A glutamate exposed on a loop, with a histidine and an arginine just before it in the chain, marks the binding site examined here on ribonuclease P protein component 1 from a Candidatus Woesearchaeota archaeon. The binder is a helical minibinder of 69 residues. All structures and binding effects below come from computation, and none is an experimental finding.

Target sequence: MITTHTLNVARHELIGLAASIVAATNPRLVGTTGIVVDETKHFVTIDTSRGRKRVPKRACTFRFGGVDIEGRDIEVAPEERIKLKVNHGRS

Starting binder: SEDALAALYFKSRRDLLIYRINDAFNRIESLHDMREAGRGDAAEVARELKYYRALRRSLRNEFRAVMAQ

Here is the predicted structure of the unmutated complex.
């Protein structure tokens, strides 16, 4: 179970993180690996050994530093992601 | 270790810009959490948020230019 750590990554700056695509509706994207170099509401750009790839968030599951995140859960503008709630199950 | 030493450790402008973008984001996150907790001078926190958001945007634009080369 990944709760607080996953949410912290979802709120955090993604540029500079090592990232890979572990699942995607477009199977050609699976295995994409590199460093995040850009992010918008709908896309992440990963700098791979074969070049930069701009990939849709909602269609991919990403691994950032050992944490798997569904791209649809971070389909917000980067500056708005800090508003994502930490689920502690309390007040 | 996250200031002058970090700058000396980085091999390239790319890595330095990544560091600075993340530092700016950390300050934005801290200020956001401070405002949500009702701490600090509200006007000062709002002004600093505006400053660091603009700084992060500028750094991202510079980073994009570096990566385009």
């Amino acid at each position: 179970m990944i709760t607080t750590h996953t949410l912290n990554v979802a709120r955090h700056e993604l540029i500079g993180l090592a990232a890979s695509i572990v699942a995607a509706t477009n199977p050609r994207l699976v295995g994409t690996t590199g460093i995040v170099v850009d992010e918008t509401k709908h896309f992440v750009t990963i700098d791979t050994s074969r070049g930069r790839k701009r990939v849709p968030k909602r269609a991919c599951t990403f691994r950032f530093g050992g944490v798997d995140i569904e791209g649809r859960d971070i389909e917000v503008a980067p500056e708005e992601r800090i508003k994502l709630k930490v689920n502690h199950g309390r007040s | 270790s996250e200031d002058a030493l970090a700058a000396l450790y980085f091999k390239s402008r790319r890595d330095l810009l990544i560091y600075r973008i993340n530092d700016a984001f950390n300050r934005i996150e801290s200020l956001h959490d401070m405002r949500e907790a009702g701490r600090g001078d509200a006007a000062e926190v709002a002004r600093e948020l505006k400053y660091y958001r603009a700084l992060r945007r500028s750094l991202r634009n510079e980073f994009r230019a570096v990566m385009a080369q």

In the starting model, the binder's second helix lays Ile21, Asn22 and Phe25 against that glutamate, Glu13, while its Glu29 and Asp33 pair with the target's Arg11. From the third helix, Arg56 forms a salt bridge with Glu13, Arg60 and Arg64 do so with the target's Asp38, and Phe63 and Met67 cover the target's Val37. Each step applies its replacements to the baseline, the best design so far.

I21A+F25Y+D33E in the binder is predicted to weaken binding greatly. Ile21 ordinarily rests on the target's Glu13, Phe25 lies among Arg11, His12, Glu13 and Ile82, and Asp33 pairs with Arg11. The variant has no reliable pose, so the lost bulk, added hydroxyl and longer acid cannot be judged separately.

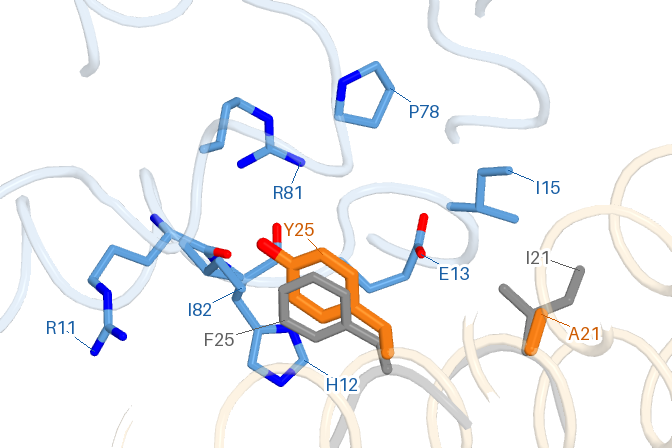
F25Y and I21A overlaid on the earlier pose near target Arg11, His12, Glu13 and Ile82, with old side chains gray, new ones orange and target residues blue. The close-ups each come from a single predicted structure, whose polar contacts are dashed; the description keeps to bonds found in a majority of the models.

Benchmarked against the baseline, the L8R+R60H variant ranks higher for predicted binding and takes its place. Arg60's salt bridge to the target's Asp38 and hydrogen bond to the Glu39 backbone give way to a histidine that touches Ile15 and hydrogen-bonds to Asp38. Position 8, in the first helix, has no lasting target contact with either residue. Elsewhere, binder Glu29 reaches the target's Ile82, and binder Arg53 comes near the like-charged Lys83. These contacts do not clearly explain the gain.

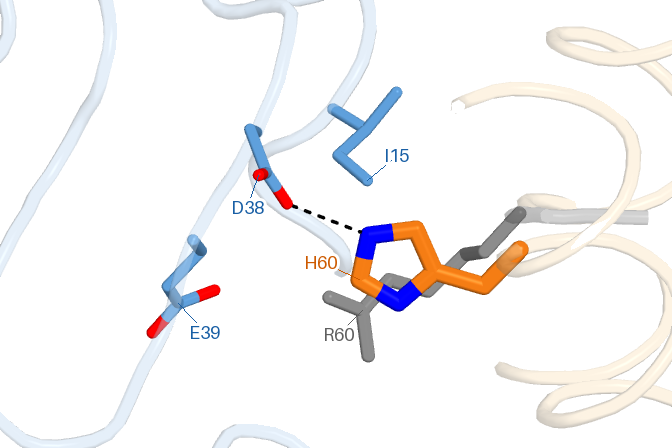
R60H beside target Ile15, Asp38 and Glu39.

Modelled engagement of the target by the N22F+R56Q+R57S variant wanes sharply, and no dependable pose emerges. Phenylalanine cannot reproduce Asn22's hydrogen bond to the backbone of target Ile15, and glutamine lacks the charge with which Arg56 pairs with Glu13. Either loss could matter, whereas Arg57 has no steady contact to lose.

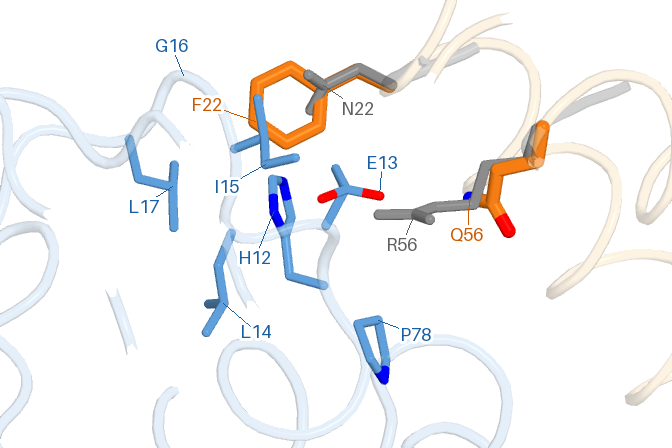
N22F and R56Q overlaid on the earlier pose near target Glu13 and Ile15.

R56P+R64H, when placed in the baseline, shifts predicted binding very unfavorably. It removes the arginines that pair with the target's Glu13 and Asp38, and proline may also distort the third helix. The model cannot place this variant with confidence.

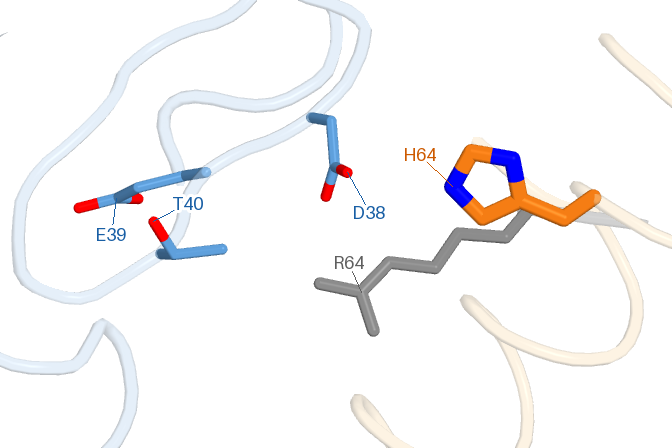
R64H overlaid on the earlier pose beside target Asp38, Glu39 and Thr40.

F25W+R56Y in the binder is expected to weaken binding severely. Of the target residues around Phe25, tryptophan retains only His12, while Tyr56 leans on Glu13 without the former salt bridge. The larger indole may fit poorly, although the paired replacements leave the cause open.

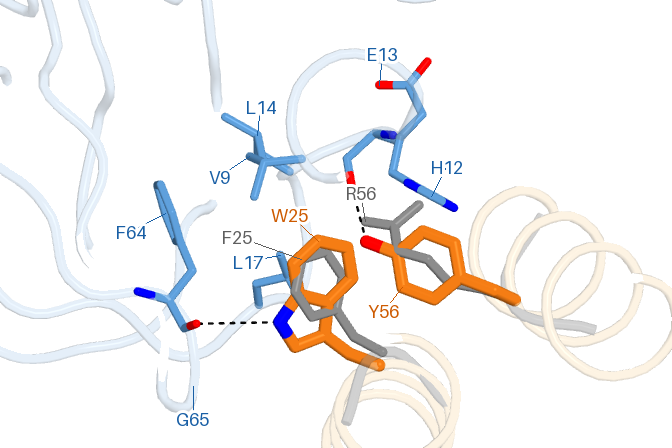
F25W and R56Y near target His12 and Glu13, with the old binder overlaid on the new pose.

Against the baseline, the I18L+D33F+R57H variant ranks far lower for predicted binding and lacks a trustworthy pose. Ile18 had rested on the target's Gly16, and Arg57 had no stable partner. Phenylalanine at 33 cannot form aspartate's salt bridge with the target's Arg11, a plausible but unisolated cause.

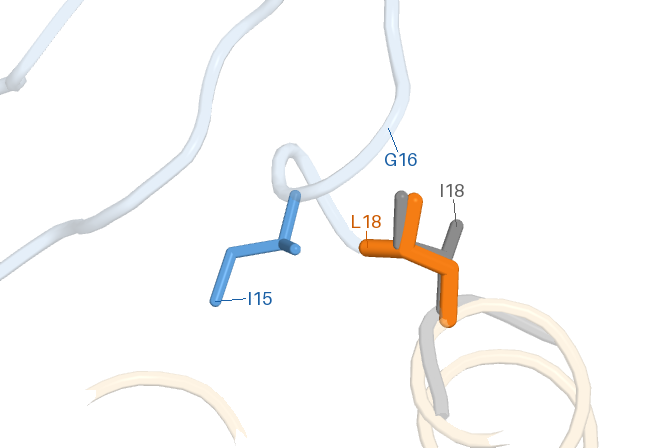
I18L overlaid on the earlier pose beside target Ile15 and Gly16.

Computed engagement of the target by the E29I variant intensifies, and it becomes the baseline. Glu29, in the second helix, had both paired with the target's Arg11 and lain against Arg11 and Ile82. Isoleucine gives up the charge but keeps the packing. Binder Phe25 trades Arg11 for Pro78, and binder Arg53 is no longer close to Lys83. A hydrocarbon side chain probably suits Ile82 and the aliphatic stem of Arg11 better than an acid does, especially as Asp33 still answers the arginine's charge.

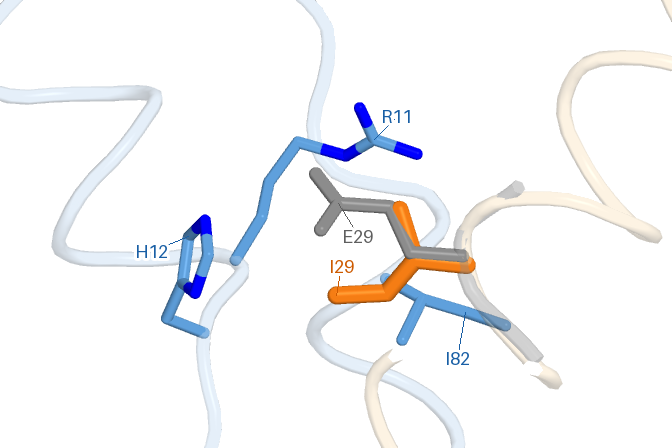
E29I among target Arg11, His12 and Ile82.

R53E+R56Q, introduced into the baseline, moves predicted binding strongly in the unfavorable direction. Arg53 had only grazed the target's Ile82, but Arg56 had paired with Glu13. The binder now sits differently, with Glu53 brushing His12 and Gln56 brushing His12 and Leu17. Losing the hold on Glu13 may contribute to this displacement.

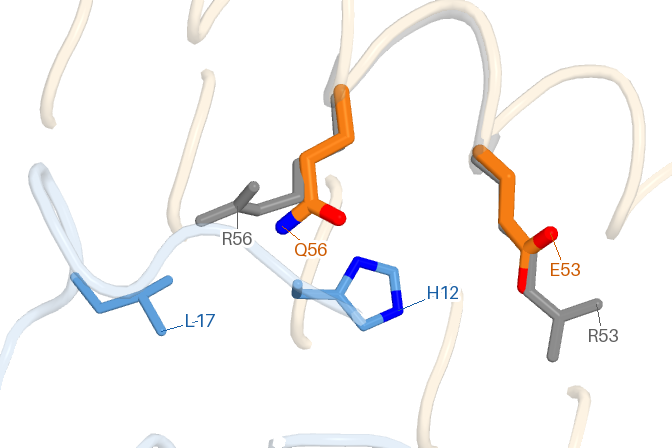
R56Q and R53E near target His12 and Leu17, with the old binder overlaid on the new pose.

H60R in the binder leaves predicted binding about as it is, and the baseline keeps histidine. Arginine recovers the salt bridge to the target's Asp38 and the hydrogen bond to the Glu39 backbone, while histidine's contact with Ile15 is lost. The two arrangements appear roughly equivalent, which cautions against crediting His60 for the earlier gain.

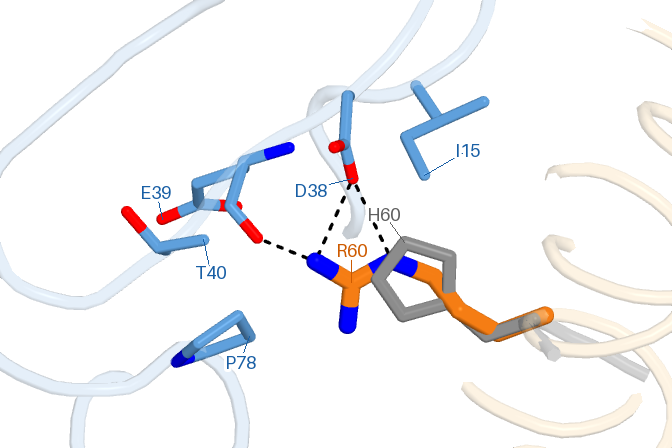
H60R beside target Ile15, Asp38 and Glu39.

Benchmarked against the baseline, the S30G+A37L+F63Y variant ranks much lower for predicted binding. Tyr63 keeps phenylalanine's contacts with the target's Ile15 and Val37 and adds a hydrogen bond to the Val37 backbone, although binder His60 leaves Ile15. Binder positions 30 and 37 stay without steady contacts. The interface hardly explains so large a drop, and glycine may instead destabilize the second helix.

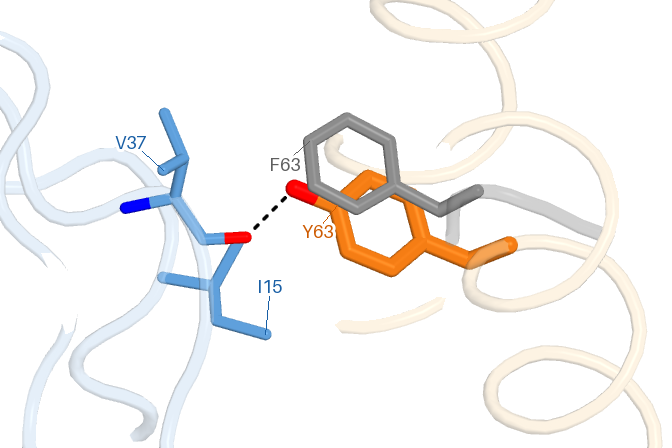
F63Y against target Ile15 and Val37.

Modelled engagement of the target by the I29T+S30D+R64M variant wanes. The smaller, more polar Thr29 only skims the target's Arg11 and Ile82, where isoleucine fitted closely. Met64 still lies against Asp38 but cannot form arginine's salt bridge, and Asp30 gains no partner. Both the looser packing and the lost charge may contribute.

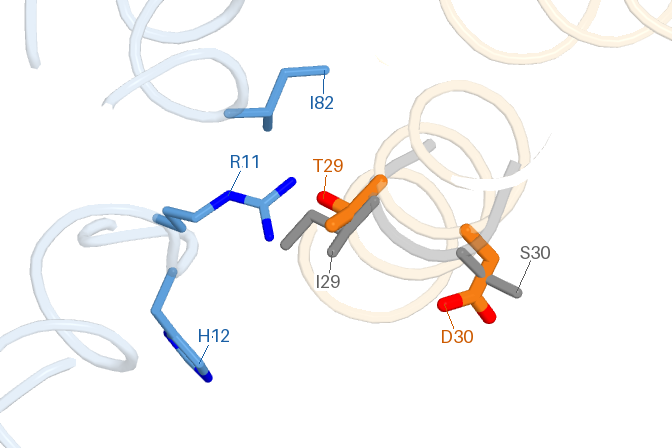
I29T and S30D near target Arg11, His12 and Ile82.

F25R+H32E+A37S, when placed in the baseline, shifts predicted binding very unfavorably and leaves the pose unresolved. Phe25 had nestled among the target's His12, Glu13, Pro78 and Ile82, His32 had covered Ile82, and Ala37 had no lasting contact. Charged side chains at 25 and 32 probably suit this partly nonpolar surface poorly.

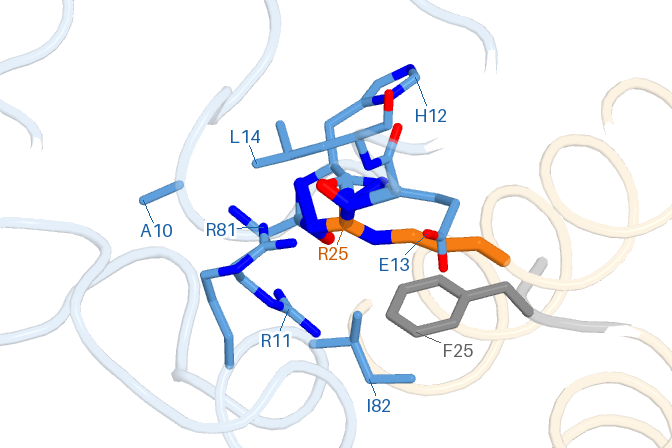
F25R near target Arg11, His12, Glu13 and Ile82.

S30I+R56Y+H60R in the binder is predicted to strengthen binding, and all three replacements enter the baseline. Tyr56 exchanges the salt bridge with the target's Glu13 for a hydrogen bond and packs against both Glu13 and Glu79, while neighboring Arg57 gains a salt bridge to Glu79. Arg60 bonds to Asp38 and the Glu39 backbone, this time keeping contact with Ile15. Ile30 has no steady target contact. Since H60R alone made little difference, tyrosine is an attractive explanation, though not an isolated one. Its presence here also suggests that tryptophan was the liability in F25W+R56Y.

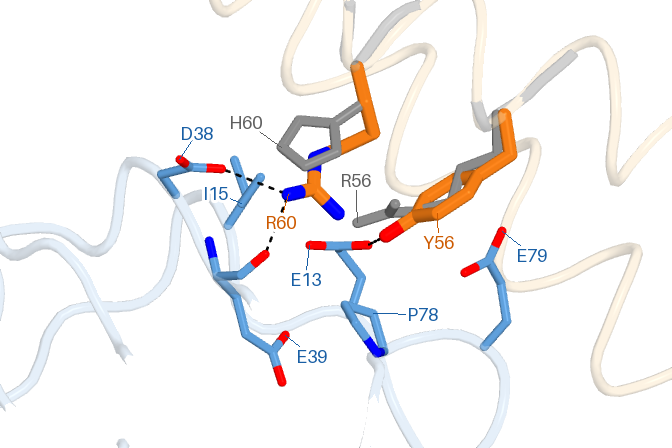
H60R and R56Y among target Glu13, Ile15, Asp38, Glu39 and Glu79.

Set against the baseline, the I21M+N22D+F63W variant ranks far lower for predicted binding. Residue 21 moves from the target's Glu13 to Ile15, and Trp63 stays on Ile15 and Val37 while adding a hydrogen bond to the Val37 backbone. Asp22 hydrogen-bonds to His12, abandoning asparagine's contacts with Glu13 and the Ile15 backbone. Aspartate lacks the amide's hydrogen bond donor and brings negative charge toward Glu13, which may account for part of the decline.

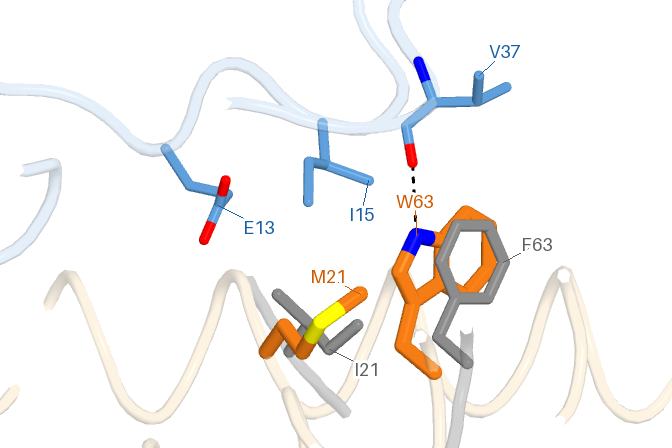
F63W and I21M near target Glu13, Ile15 and Val37.

Computed engagement of the target by the D33E+Y56R variant wanes markedly. Glu33 preserves the salt bridge with the target's Arg11, and Arg56 restores the one with Glu13, but tyrosine's packing on Glu13 and Glu79 disappears. Binder Ile29 also leaves Arg11 and Arg60 leaves Ile15, while Arg64 settles against Asp38. Charge pairing apparently does not compensate for lost packing, although either replacement could be responsible.

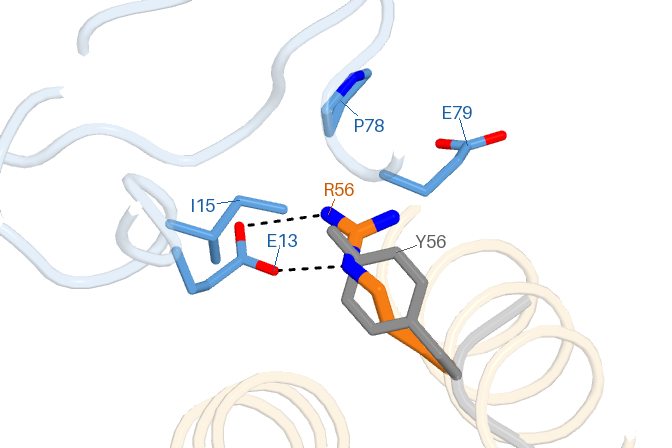
Y56R near target Glu13, Pro78 and Glu79.

N22Q+F25V+R60K, introduced into the baseline, shifts predicted binding very unfavorably. Gln22 keeps the hydrogen bond to the target's Ile15 backbone but leaves Glu13. Val25 reaches only Glu13, losing phenylalanine's contacts with His12, Pro78 and Ile82, and Lys60 makes only glancing contacts in place of arginine's bonds to Asp38 and Glu39. Binder His32 also parts from Ile82, and Tyr56 and Arg57 from Glu79, suggesting a general loosening.

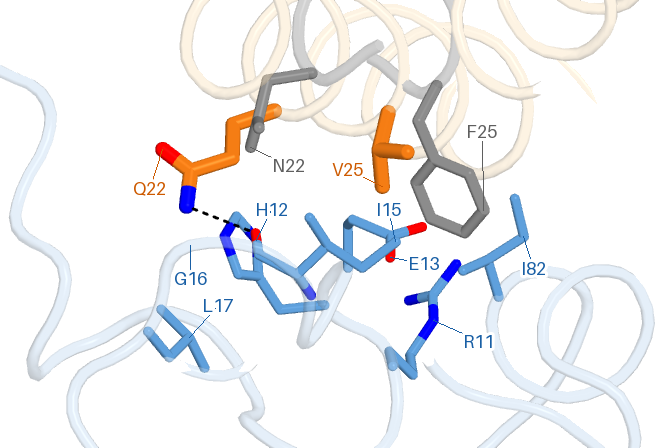
F25V and N22Q near target His12, Glu13, Ile15 and Ile82.

The best design overall is the one produced by S30I+R56Y+H60R. It differs from the start by L8R+E29I+S30I+R56Y, with position 60 back at arginine. Its interface is modelled with confidence, and its predicted binding is far better than that of the starting binder.

Final binder: SEDALAARYFKSRRDLLIYRINDAFNRIIILHDMREAGRGDAAEVARELKYYRALYRSLRNEFRAVMAQ

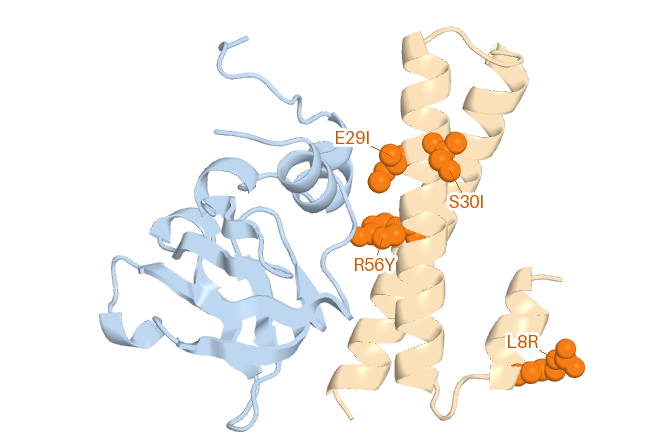
The whole final complex, with the target pale blue, the binder pale orange and side chains that differ from the start as orange spheres.

The predictions favor a binder that surrounds the target's Glu13 with close packing and hydrogen bonds, using Ile21, Asn22, Phe25 and Tyr56, with the Asn22 amide also holding the Ile15 backbone. Toward the target's Ile82 they favor a branched hydrophobic residue at 29, the only gain traced to a single replacement, supported by His32. Nonpolar Phe63 and Met67 cover the target's Val37. Around these, Asp33 pairs with the target's Arg11, Arg57 with Glu79, and Arg60 and Arg64 with Asp38, although histidine serves about equally at 60 where directly compared. The predictions discourage replacing Asn22, Phe25 or Asp33, enlarging Phe63, removing the charge at 64, and putting glutamine or proline at 56, with the caveat that each of these changes is seen only in combination with others.